The target, a MazF family transcriptional regulator from Eubacteriales: MPERRDIYTAIIYYRGQSGASKLRPVVILNELENNIVTIAEITSVPPKKNPGFYDKFKEEIVNWEKCGLAEPSWVKCFKENTHNINIGRLHDKIGVMDSQDFENAVMNMYYNN

The starting binder, a nanobody: EVQLVESGGGLVKPGGSLRLSCAASGFTISGYFLAWFRQAPGKEREFVSAIGLLGNTKYVDSVKGRFTISRDNAKNSLYLQMNSLRAEDTAVYYCAAISFSSLPHSNEQYWGQGTLVTVSS

Here is the predicted structure of the unmutated complex.
């Protein structure tokens, strides 16, 4: 059963971009009823040096290596990068996000959206 | 029954300091994210600073290095130490407490009534 702060791989489909899908790391934000979880996308693409609107929503995962991520990574905290998905769409468990990193991401989601 | 009450606002000259306090009653702050927001006349309310349950802090860029947020769970209180104050810091300052349990969705929020900070020569 996926739990809060778990990191899984999942396939994410974007509205308006037919056929575009990737197996991506995601972090579990909440457990919902009926085997639904809320997830946020994780990216290895860092914020730009001259940041655009969306770069403020990239929250660093300081302990990325210890939670099983392969490279420096950021949580995508913009509300359109969070999704409610059925747990059947989760593939492999990568690890568990450090509680400090998770709290920072959650704070970003709340205060920037 | 739930209340957040700000205090410590006032008139101060540029370069001066103030310490804002926010006392909570009717609930315990230990389970809440705590924040300061401010609203200058004619402007939208803006985020100033936040502190999480685990002590993580965030600051808007314009106050970094000048403002320090802190919490004292034993006193059920939130603080904002404001140093090197500037005219653009003039605003009504509000404290807020936000439930941890339902992010990123809409969360239970409690707000204070505000305390006025005026920075003027």
């Amino acid at each position: 059963m996926p739990e809060r702060r778990d990191i899984y791989t999942a396939i994410i489909y974007y509205r308006g971009q037919s056929g575009a899908s990737k197996l991506r790391p995601v972090v579990i934000l909440n457990e919902l009823e009926n085997n639904i979880v809320t997830i946020a996308e994780i990216t290895s693409v860092p914020p730009k040096k001259n940041p655009g609107f969306y770069d403020k929503f990239k929250e660093e995962i300081v302990n990325w290596e210890k939670c099983g991520l392969a490279e420096p990574s950021w949580v995508k905290c913009f509300k359109e990068n969070t999704h409610n998905i059925n747990i059947g769409r989760l593939h492999d468990k990568i690890g568990v996000m450090d509680s400090q990193d998770f709290e920072n991401a959650v704070m970003n989601m709340y205060y920037n959206n | 029954e739930v209340q957040l009450v700000e205090s410590g606002g006032g008139l101060v000259k540029p370069g001066g300091s103030l310490r804002l306090s926010c006392a909570a009653s009717g609930f315990t702050i230990s389970g809440y994210f705590l924040a300061w927001f401010r609203q200058a006349p004619g402007k939208e309310r803006e985020f100033v600073s936040a502190i999480g349950l685990l002590g993580n802090t965030k600051y808007v860029d314009s106050v970094k290095g000048r403002f320090t947020i802190s919490r004292d769970n034993a006193k059920n209180s939130l603080y904002l130490q404001m140093n090197s104050l500037r005219a653009e810091d003039t605003a009504v300052y509000y404290c807020a407490a936000i439930s941890f349990s339902s992010l990123p969705h809409s969360n239970e929020q409690y707000w204070g009534q505000g305390t006025l900070v005026t920075v003027s020569s």

The site is mostly a helical stretch of the target, from Ser99 to Tyr111. Gln100, Glu103 and Asn104 make one end polar, while Val106, Met107, Met109, Tyr110 and Tyr111 make the other largely hydrophobic. The target's Arg4, Asn30 and Glu59 lie nearby.

The binder's CDR2 loop meets the polar end, CDR1 covers the middle, and CDR3 and part of the framework meet the hydrophobic end. Numbering is sequential along each chain, with no antibody scheme. All structures and binding changes here are computed rather than measured. Each mutant is built on the baseline, the best design so far, and compared with it.

## Mutant 1: Gly55 and Leu103

The binder gets tyrosine in place of Gly55 and phenylalanine in place of Leu103. Gly55, in CDR2, only grazes target Glu103. Leu103, in CDR3, rests on target Val106 and Tyr110, with a backbone hydrogen bond to Asn30.

Predicted target engagement improves, and this becomes the baseline. Tyr55 stays peripheral, while Phe103 adds contact with target Met109 and a backbone bond to Arg4. The ring may fill the hydrophobic patch better, though this pair alone cannot assign the credit.

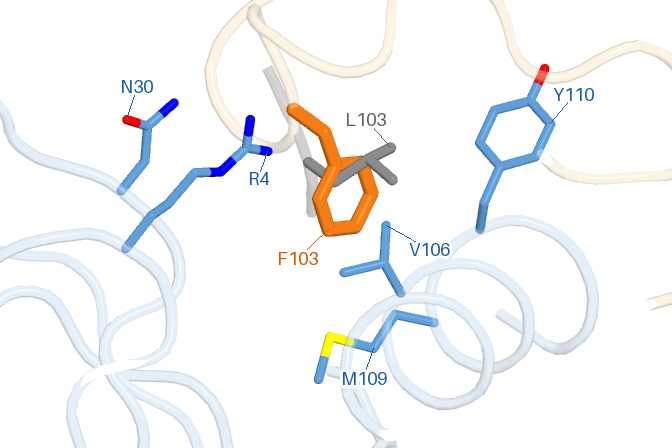
Phenylalanine (orange) in place of Leu103 (gray), with target Arg4, Asn30, Val106, Met109 and Tyr110 in blue. These views use one predicted model apiece and draw its polar contacts as dashes; only those that persist from model to model count as bonds in the text.

## Mutant 2: Ser101

Tryptophan goes in place of Ser101, a CDR3 residue whose backbone bonds to target Asn30.

Estimated affinity is close to that of the baseline, so serine stays. The tryptophan leans on target Arg4 but loses the Asn30 bond, possibly an even trade.

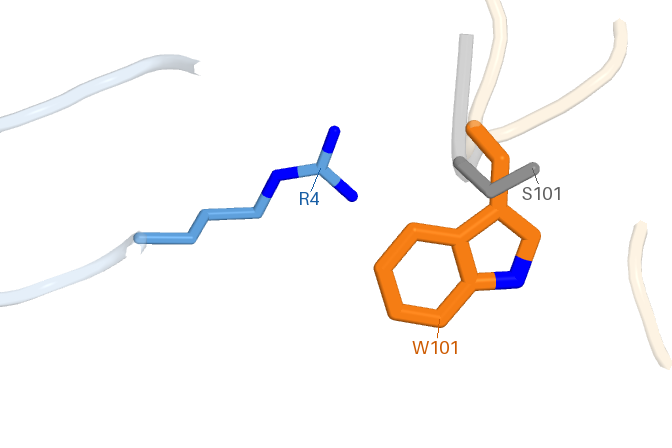
Tryptophan in place of Ser101, with target Arg4.

## Mutant 3: Gly52

This mutant has lysine in place of Gly52, which sits in CDR2 and brushes target Glu103 and Met107.

The predicted effect on binding is strongly negative, and glycine stays. No reliable bound arrangement emerges, so there are no new contacts to read. A lysine near a glutamate looks attractive, but there may simply be no room for it.

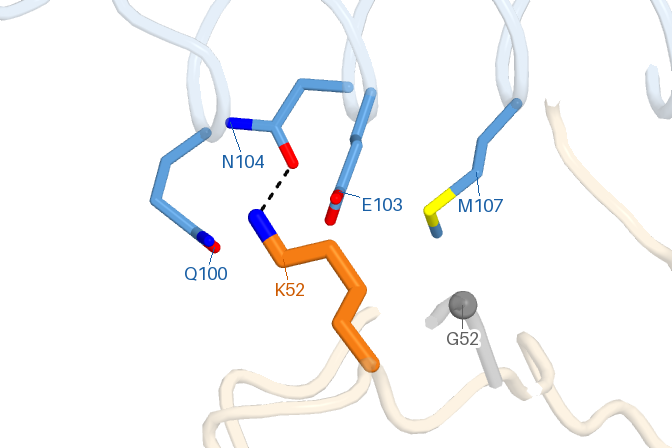
Lysine in place of Gly52, with target Gln100, Glu103, Asn104 and Met107.

## Mutant 4: Tyr55 and Lys58

Threonine goes in place of Tyr55, and tyrosine in place of Lys58. Tyr55 hardly reaches target Glu103. Lys58, in the framework, forms a salt bridge with target Glu59 and lies against Met107.

The prediction calls for much weaker binding, and neither mutation is kept. The complex cannot be modelled with confidence. Losing the salt bridge is a plausible cause, but the threonine could also contribute.

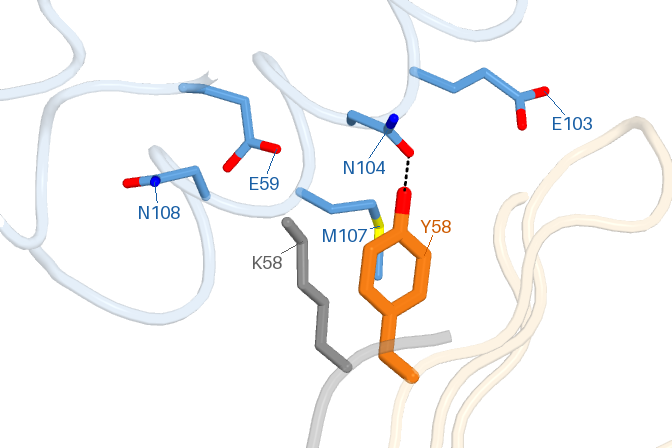
Tyrosine in place of Lys58, with target Glu59, Glu103, Asn104, Met107 and Asn108.

## Mutant 5: Tyr55

Here leucine goes in place of Tyr55, at the fringe of the interface by target Glu103.

The takeaway is that predicted binding holds steady, and tyrosine stays. Leucine makes no lasting target contact, while binder Asn56 trades its hydrogen bonds to target Gln100 and Glu103 for one to Asn104. An aromatic ring seems unnecessary at position 55.

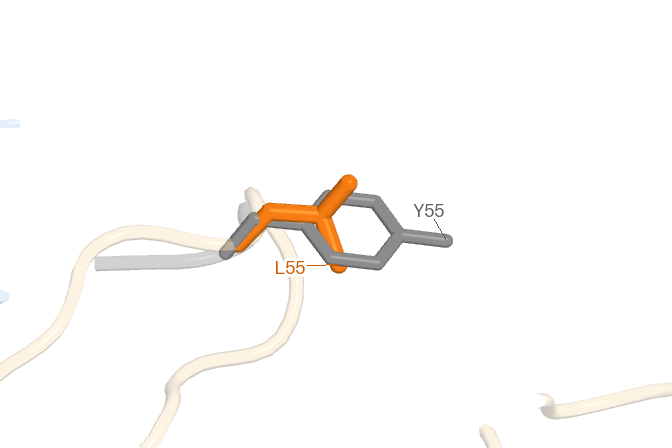
Leucine in place of Tyr55, with no target residue near enough to draw.

## Mutant 6: Leu53 and Ile98

The binder gets tyrosine in place of Leu53 and phenylalanine in place of Ile98. Leu53, in CDR2, bonds through its backbone to target Glu103. Ile98, in CDR3, sits against target Tyr110.

Binding is expected to stay level, so the baseline stands. Both contacts survive, and Tyr53 also leans on target Glu103. The larger side chains appear mostly to repeat what the smaller ones do, although opposing effects could be cancelling.

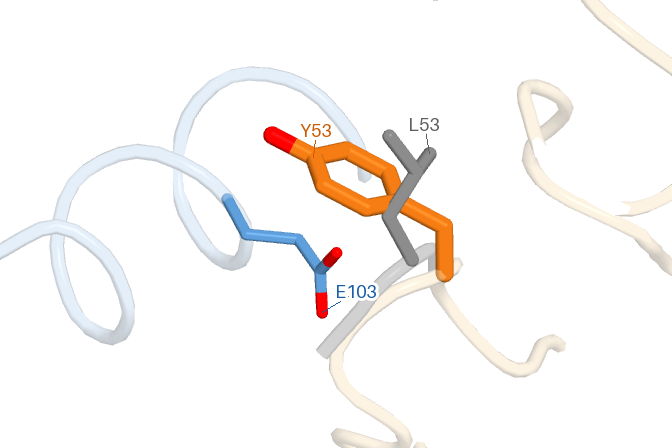
Tyrosine in place of Leu53, with target Glu103.

## Mutant 7: Phe100

Arginine goes in place of Phe100. This CDR3 residue lies against target Arg4, Phe102 and Val106, and its backbone bonds to Arg4.

Modelled target engagement drops sharply, and the mutation is set aside. The old contacts disappear, and the new arginine sits close to target Arg4. Repulsion between the two positive charges is the likely problem.

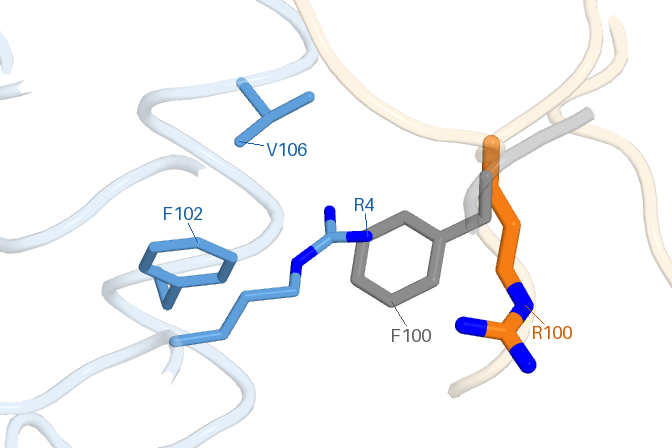
Arginine in place of Phe100, with target Arg4, Phe102 and Val106.

## Mutant 8: Asn56

This mutant has tyrosine in place of Asn56. From CDR2, the asparagine hydrogen bonds to target Glu103 and to both the backbone and side chain of Gln100, while touching Asn104.

Estimated affinity is far below that of the baseline, so asparagine stays. No dependable placement of the binder emerges. A compact amide can donate and accept several hydrogen bonds at once, a network that a bulky tyrosine probably cannot reproduce.

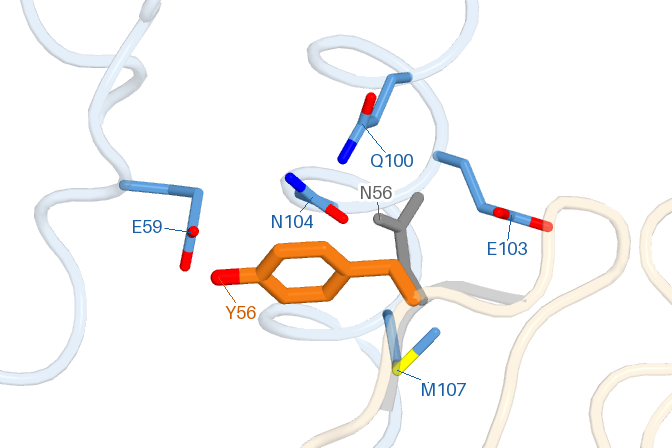
Tyrosine in place of Asn56, with target Glu59, Gln100, Glu103, Asn104 and Met107.

## Mutant 9: Ser101 and Phe103

CDR3 takes glutamate in place of Ser101 and tryptophan in place of Phe103. Both old residues make backbone bonds to target Asn30. Phe103 also bonds to target Arg4 and covers Val106, Met109 and Tyr110.

The computed effect on binding is neutral, and neither mutation is kept. Glu101 adds a backbone bond to target Arg4, but no salt bridge. Trp103 gains target Leu29 and loses Tyr110, which suggests the packing shifts without growing.

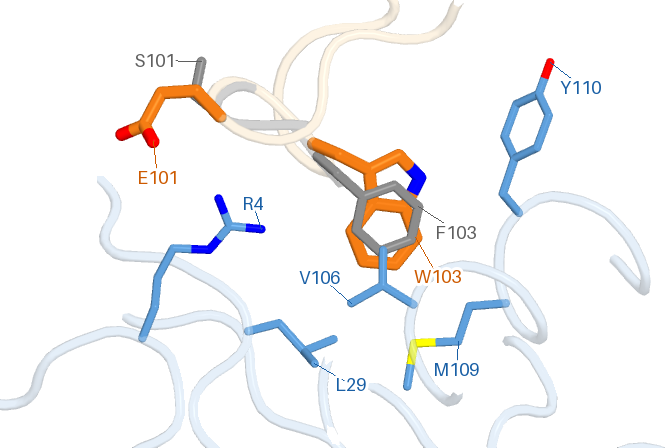
Tryptophan in place of Phe103 and glutamate in place of Ser101, with target Arg4, Leu29, Val106, Met109 and Tyr110.

## Mutant 10: Phe100

Alanine in place of Phe100 removes the ring that touches target Arg4, Phe102 and Val106.

The prediction calls for stronger binding, and alanine joins the baseline. Ala100 keeps only the backbone bond to target Arg4. Elsewhere, binder Ala35 reaches target Tyr110, and binder Pro104 moves from target Thr38 to Leu29. The contacts do not clearly explain the gain, though a small residue may let CDR3 settle more comfortably.

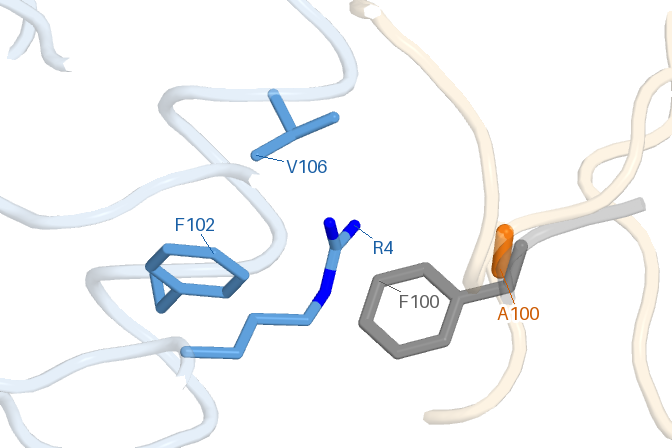
Alanine in place of Phe100, with target Arg4, Phe102 and Val106.

## Mutant 11: Phe103

Leucine goes in place of Phe103, restoring the starting residue. In this baseline, the phenylalanine covers target Val106, Met109 and Tyr110, with a backbone bond to Arg4.

Here, predicted binding deteriorates, so phenylalanine stays. Leucine holds on to target Val106 and Tyr110 but loses Met109 and the Arg4 bond. This single mutation supports the idea that the ring's extra reach matters.

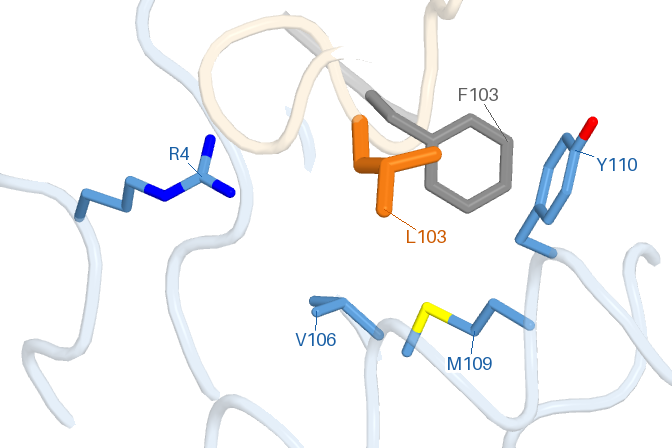
Leucine in place of Phe103, with target Arg4, Val106, Met109 and Tyr110.

## Mutant 12: His105

The binder gets threonine in place of His105, a CDR3 residue that rests on target Asn30 and Leu32 and makes a backbone bond to Asn30.

Binding is expected to match the baseline, and histidine stays. Threonine preserves those contacts and adds a hydrogen bond to target Asn30, while binder Ser102 loses its own. Gains and losses may balance.

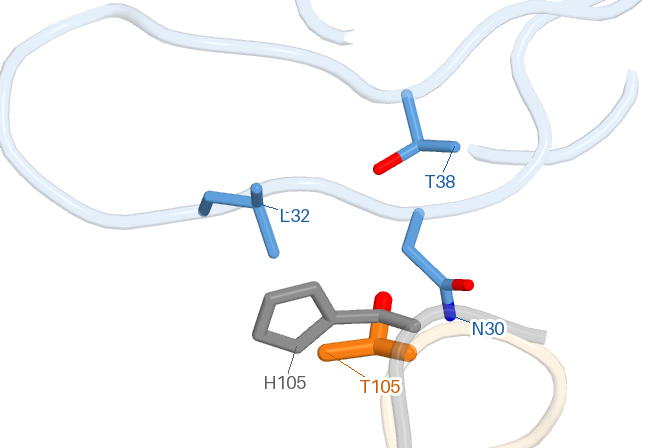
Threonine in place of His105, with target Asn30, Leu32 and Thr38.

## Mutant 13: Phe103

Glutamate goes in place of Phe103, the ring lying across target Val106, Met109 and Tyr110.

Predicted target engagement is greatly reduced, and the baseline stands. The glutamate makes only a backbone bond to target Tyr110, and contacts around Tyr111 rearrange. Burying a charge on this hydrophobic patch is probably too costly.

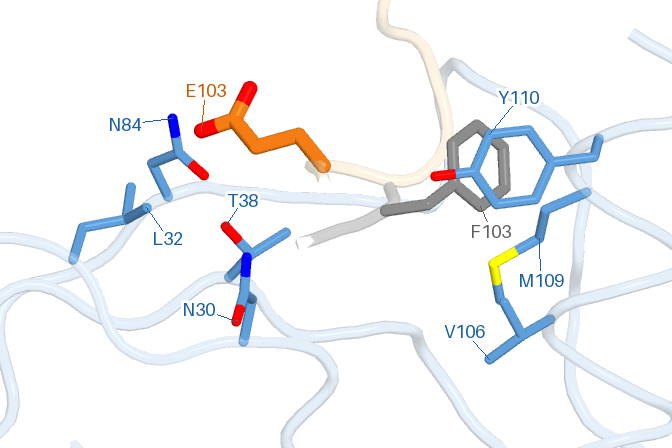
Glutamate in place of Phe103, with target residues including Asn30, Val106, Met109 and Tyr110.

## Mutant 14: Gly52

This mutant has proline in place of Gly52, which skims target Glu103 and Met107.

Estimated affinity is far lower, so glycine stays. As with lysine, the bound structure is uncertain. Two such different replacements faring alike suggests that CDR2 needs glycine's small size or its unusual backbone freedom.

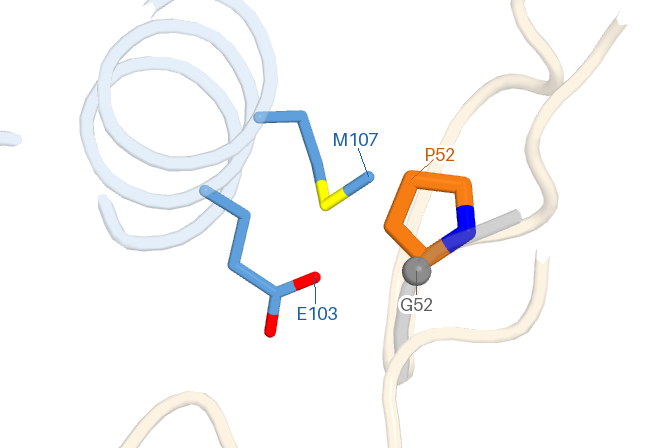
Proline in place of Gly52, with target Glu103 and Met107.

## Mutant 15: Phe33

Tryptophan goes in place of Phe33, the CDR1 residue spanning target Glu103, Val106, Met107 and Tyr110.

The modelled effect on binding is negative, and phenylalanine stays. Despite its size, tryptophan touches only target Val106 and Met107, and binder Ala35 loses target Tyr110. The larger ring may fit less snugly against the helix.

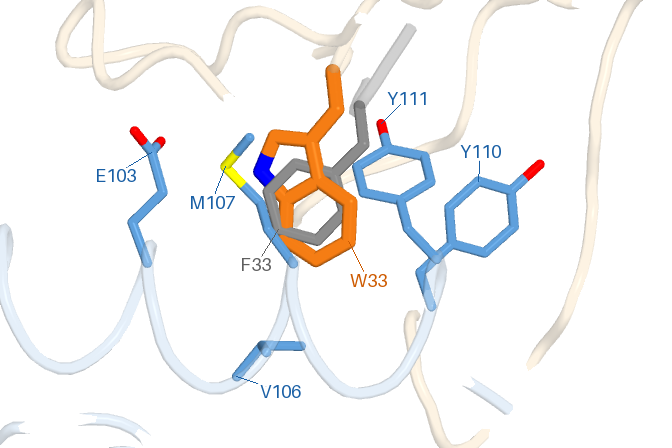
Tryptophan in place of Phe33, with target Glu103, Val106, Met107, Tyr110 and Tyr111.

## Mutant 16: Leu53

CDR2 takes valine in place of Leu53, whose only target contact is a backbone bond to Glu103.

The prediction calls for stronger binding, and valine is kept. The backbone bond remains and CDR3 sheds some contacts, so the interface offers no clear explanation. The shorter, beta-branched side chain might help CDR2 hold its shape.

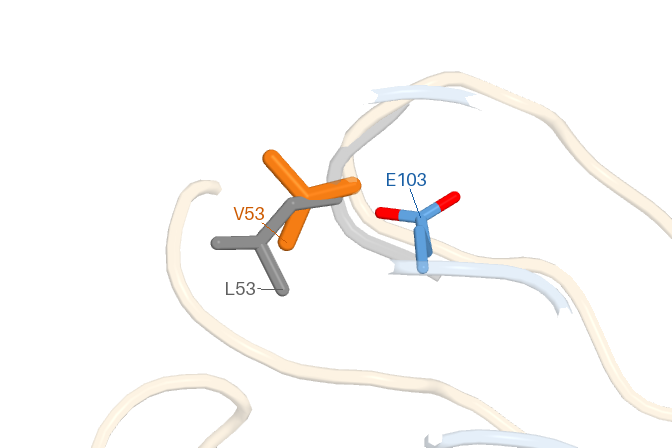
Valine in place of Leu53, with target Glu103.

## What this target wants

The best design is mutant 16, which differs from the start by Val53, Tyr55, Ala100 and Phe103. It is predicted to bind far better than the start, with a confidently modelled interface.

Its sequence: EVQLVESGGGLVKPGGSLRLSCAASGFTISGYFLAWFRQAPGKEREFVSAIGVLYNTKYVDSVKGRFTISRDNAKNSLYLQMNSLRAEDTAVYYCAAISASSFPHSNEQYWGQGTLVTVSS

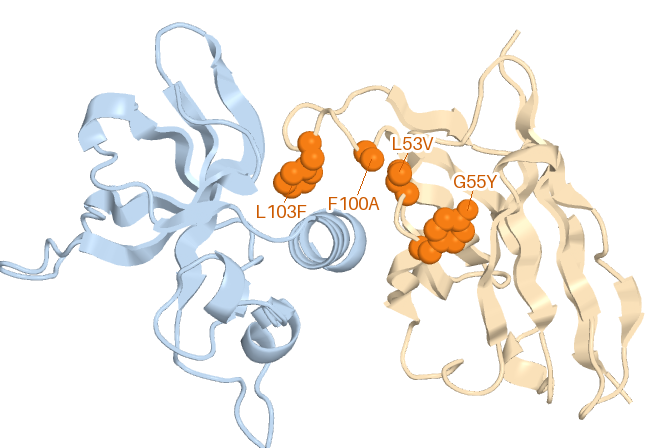
The whole complex, with the target pale blue, the binder pale orange and the side chains that differ from the start as orange spheres.

The predictions favor well-fitted hydrophobic cover for the target's helix. Phenylalanine suits binder positions 33 and 103, while Phe37, Phe47, Ala35 and Ala50 surround target Tyr111, and binder Ile98 meets target Tyr110. At the polar end, they favor keeping binder Gly52, the hydrogen bonding of Asn56 and, less certainly, the salt bridge from Lys58 to target Glu59.

Smaller side chains do best at two positions that bond through the backbone: valine at binder position 53 and alanine at 100. Positions 55, 101 and 105 look more tolerant. The predictions argue against a positive charge beside target Arg4, a negative charge on the hydrophobic patch, and extra bulk at binder positions 33, 52 and 56.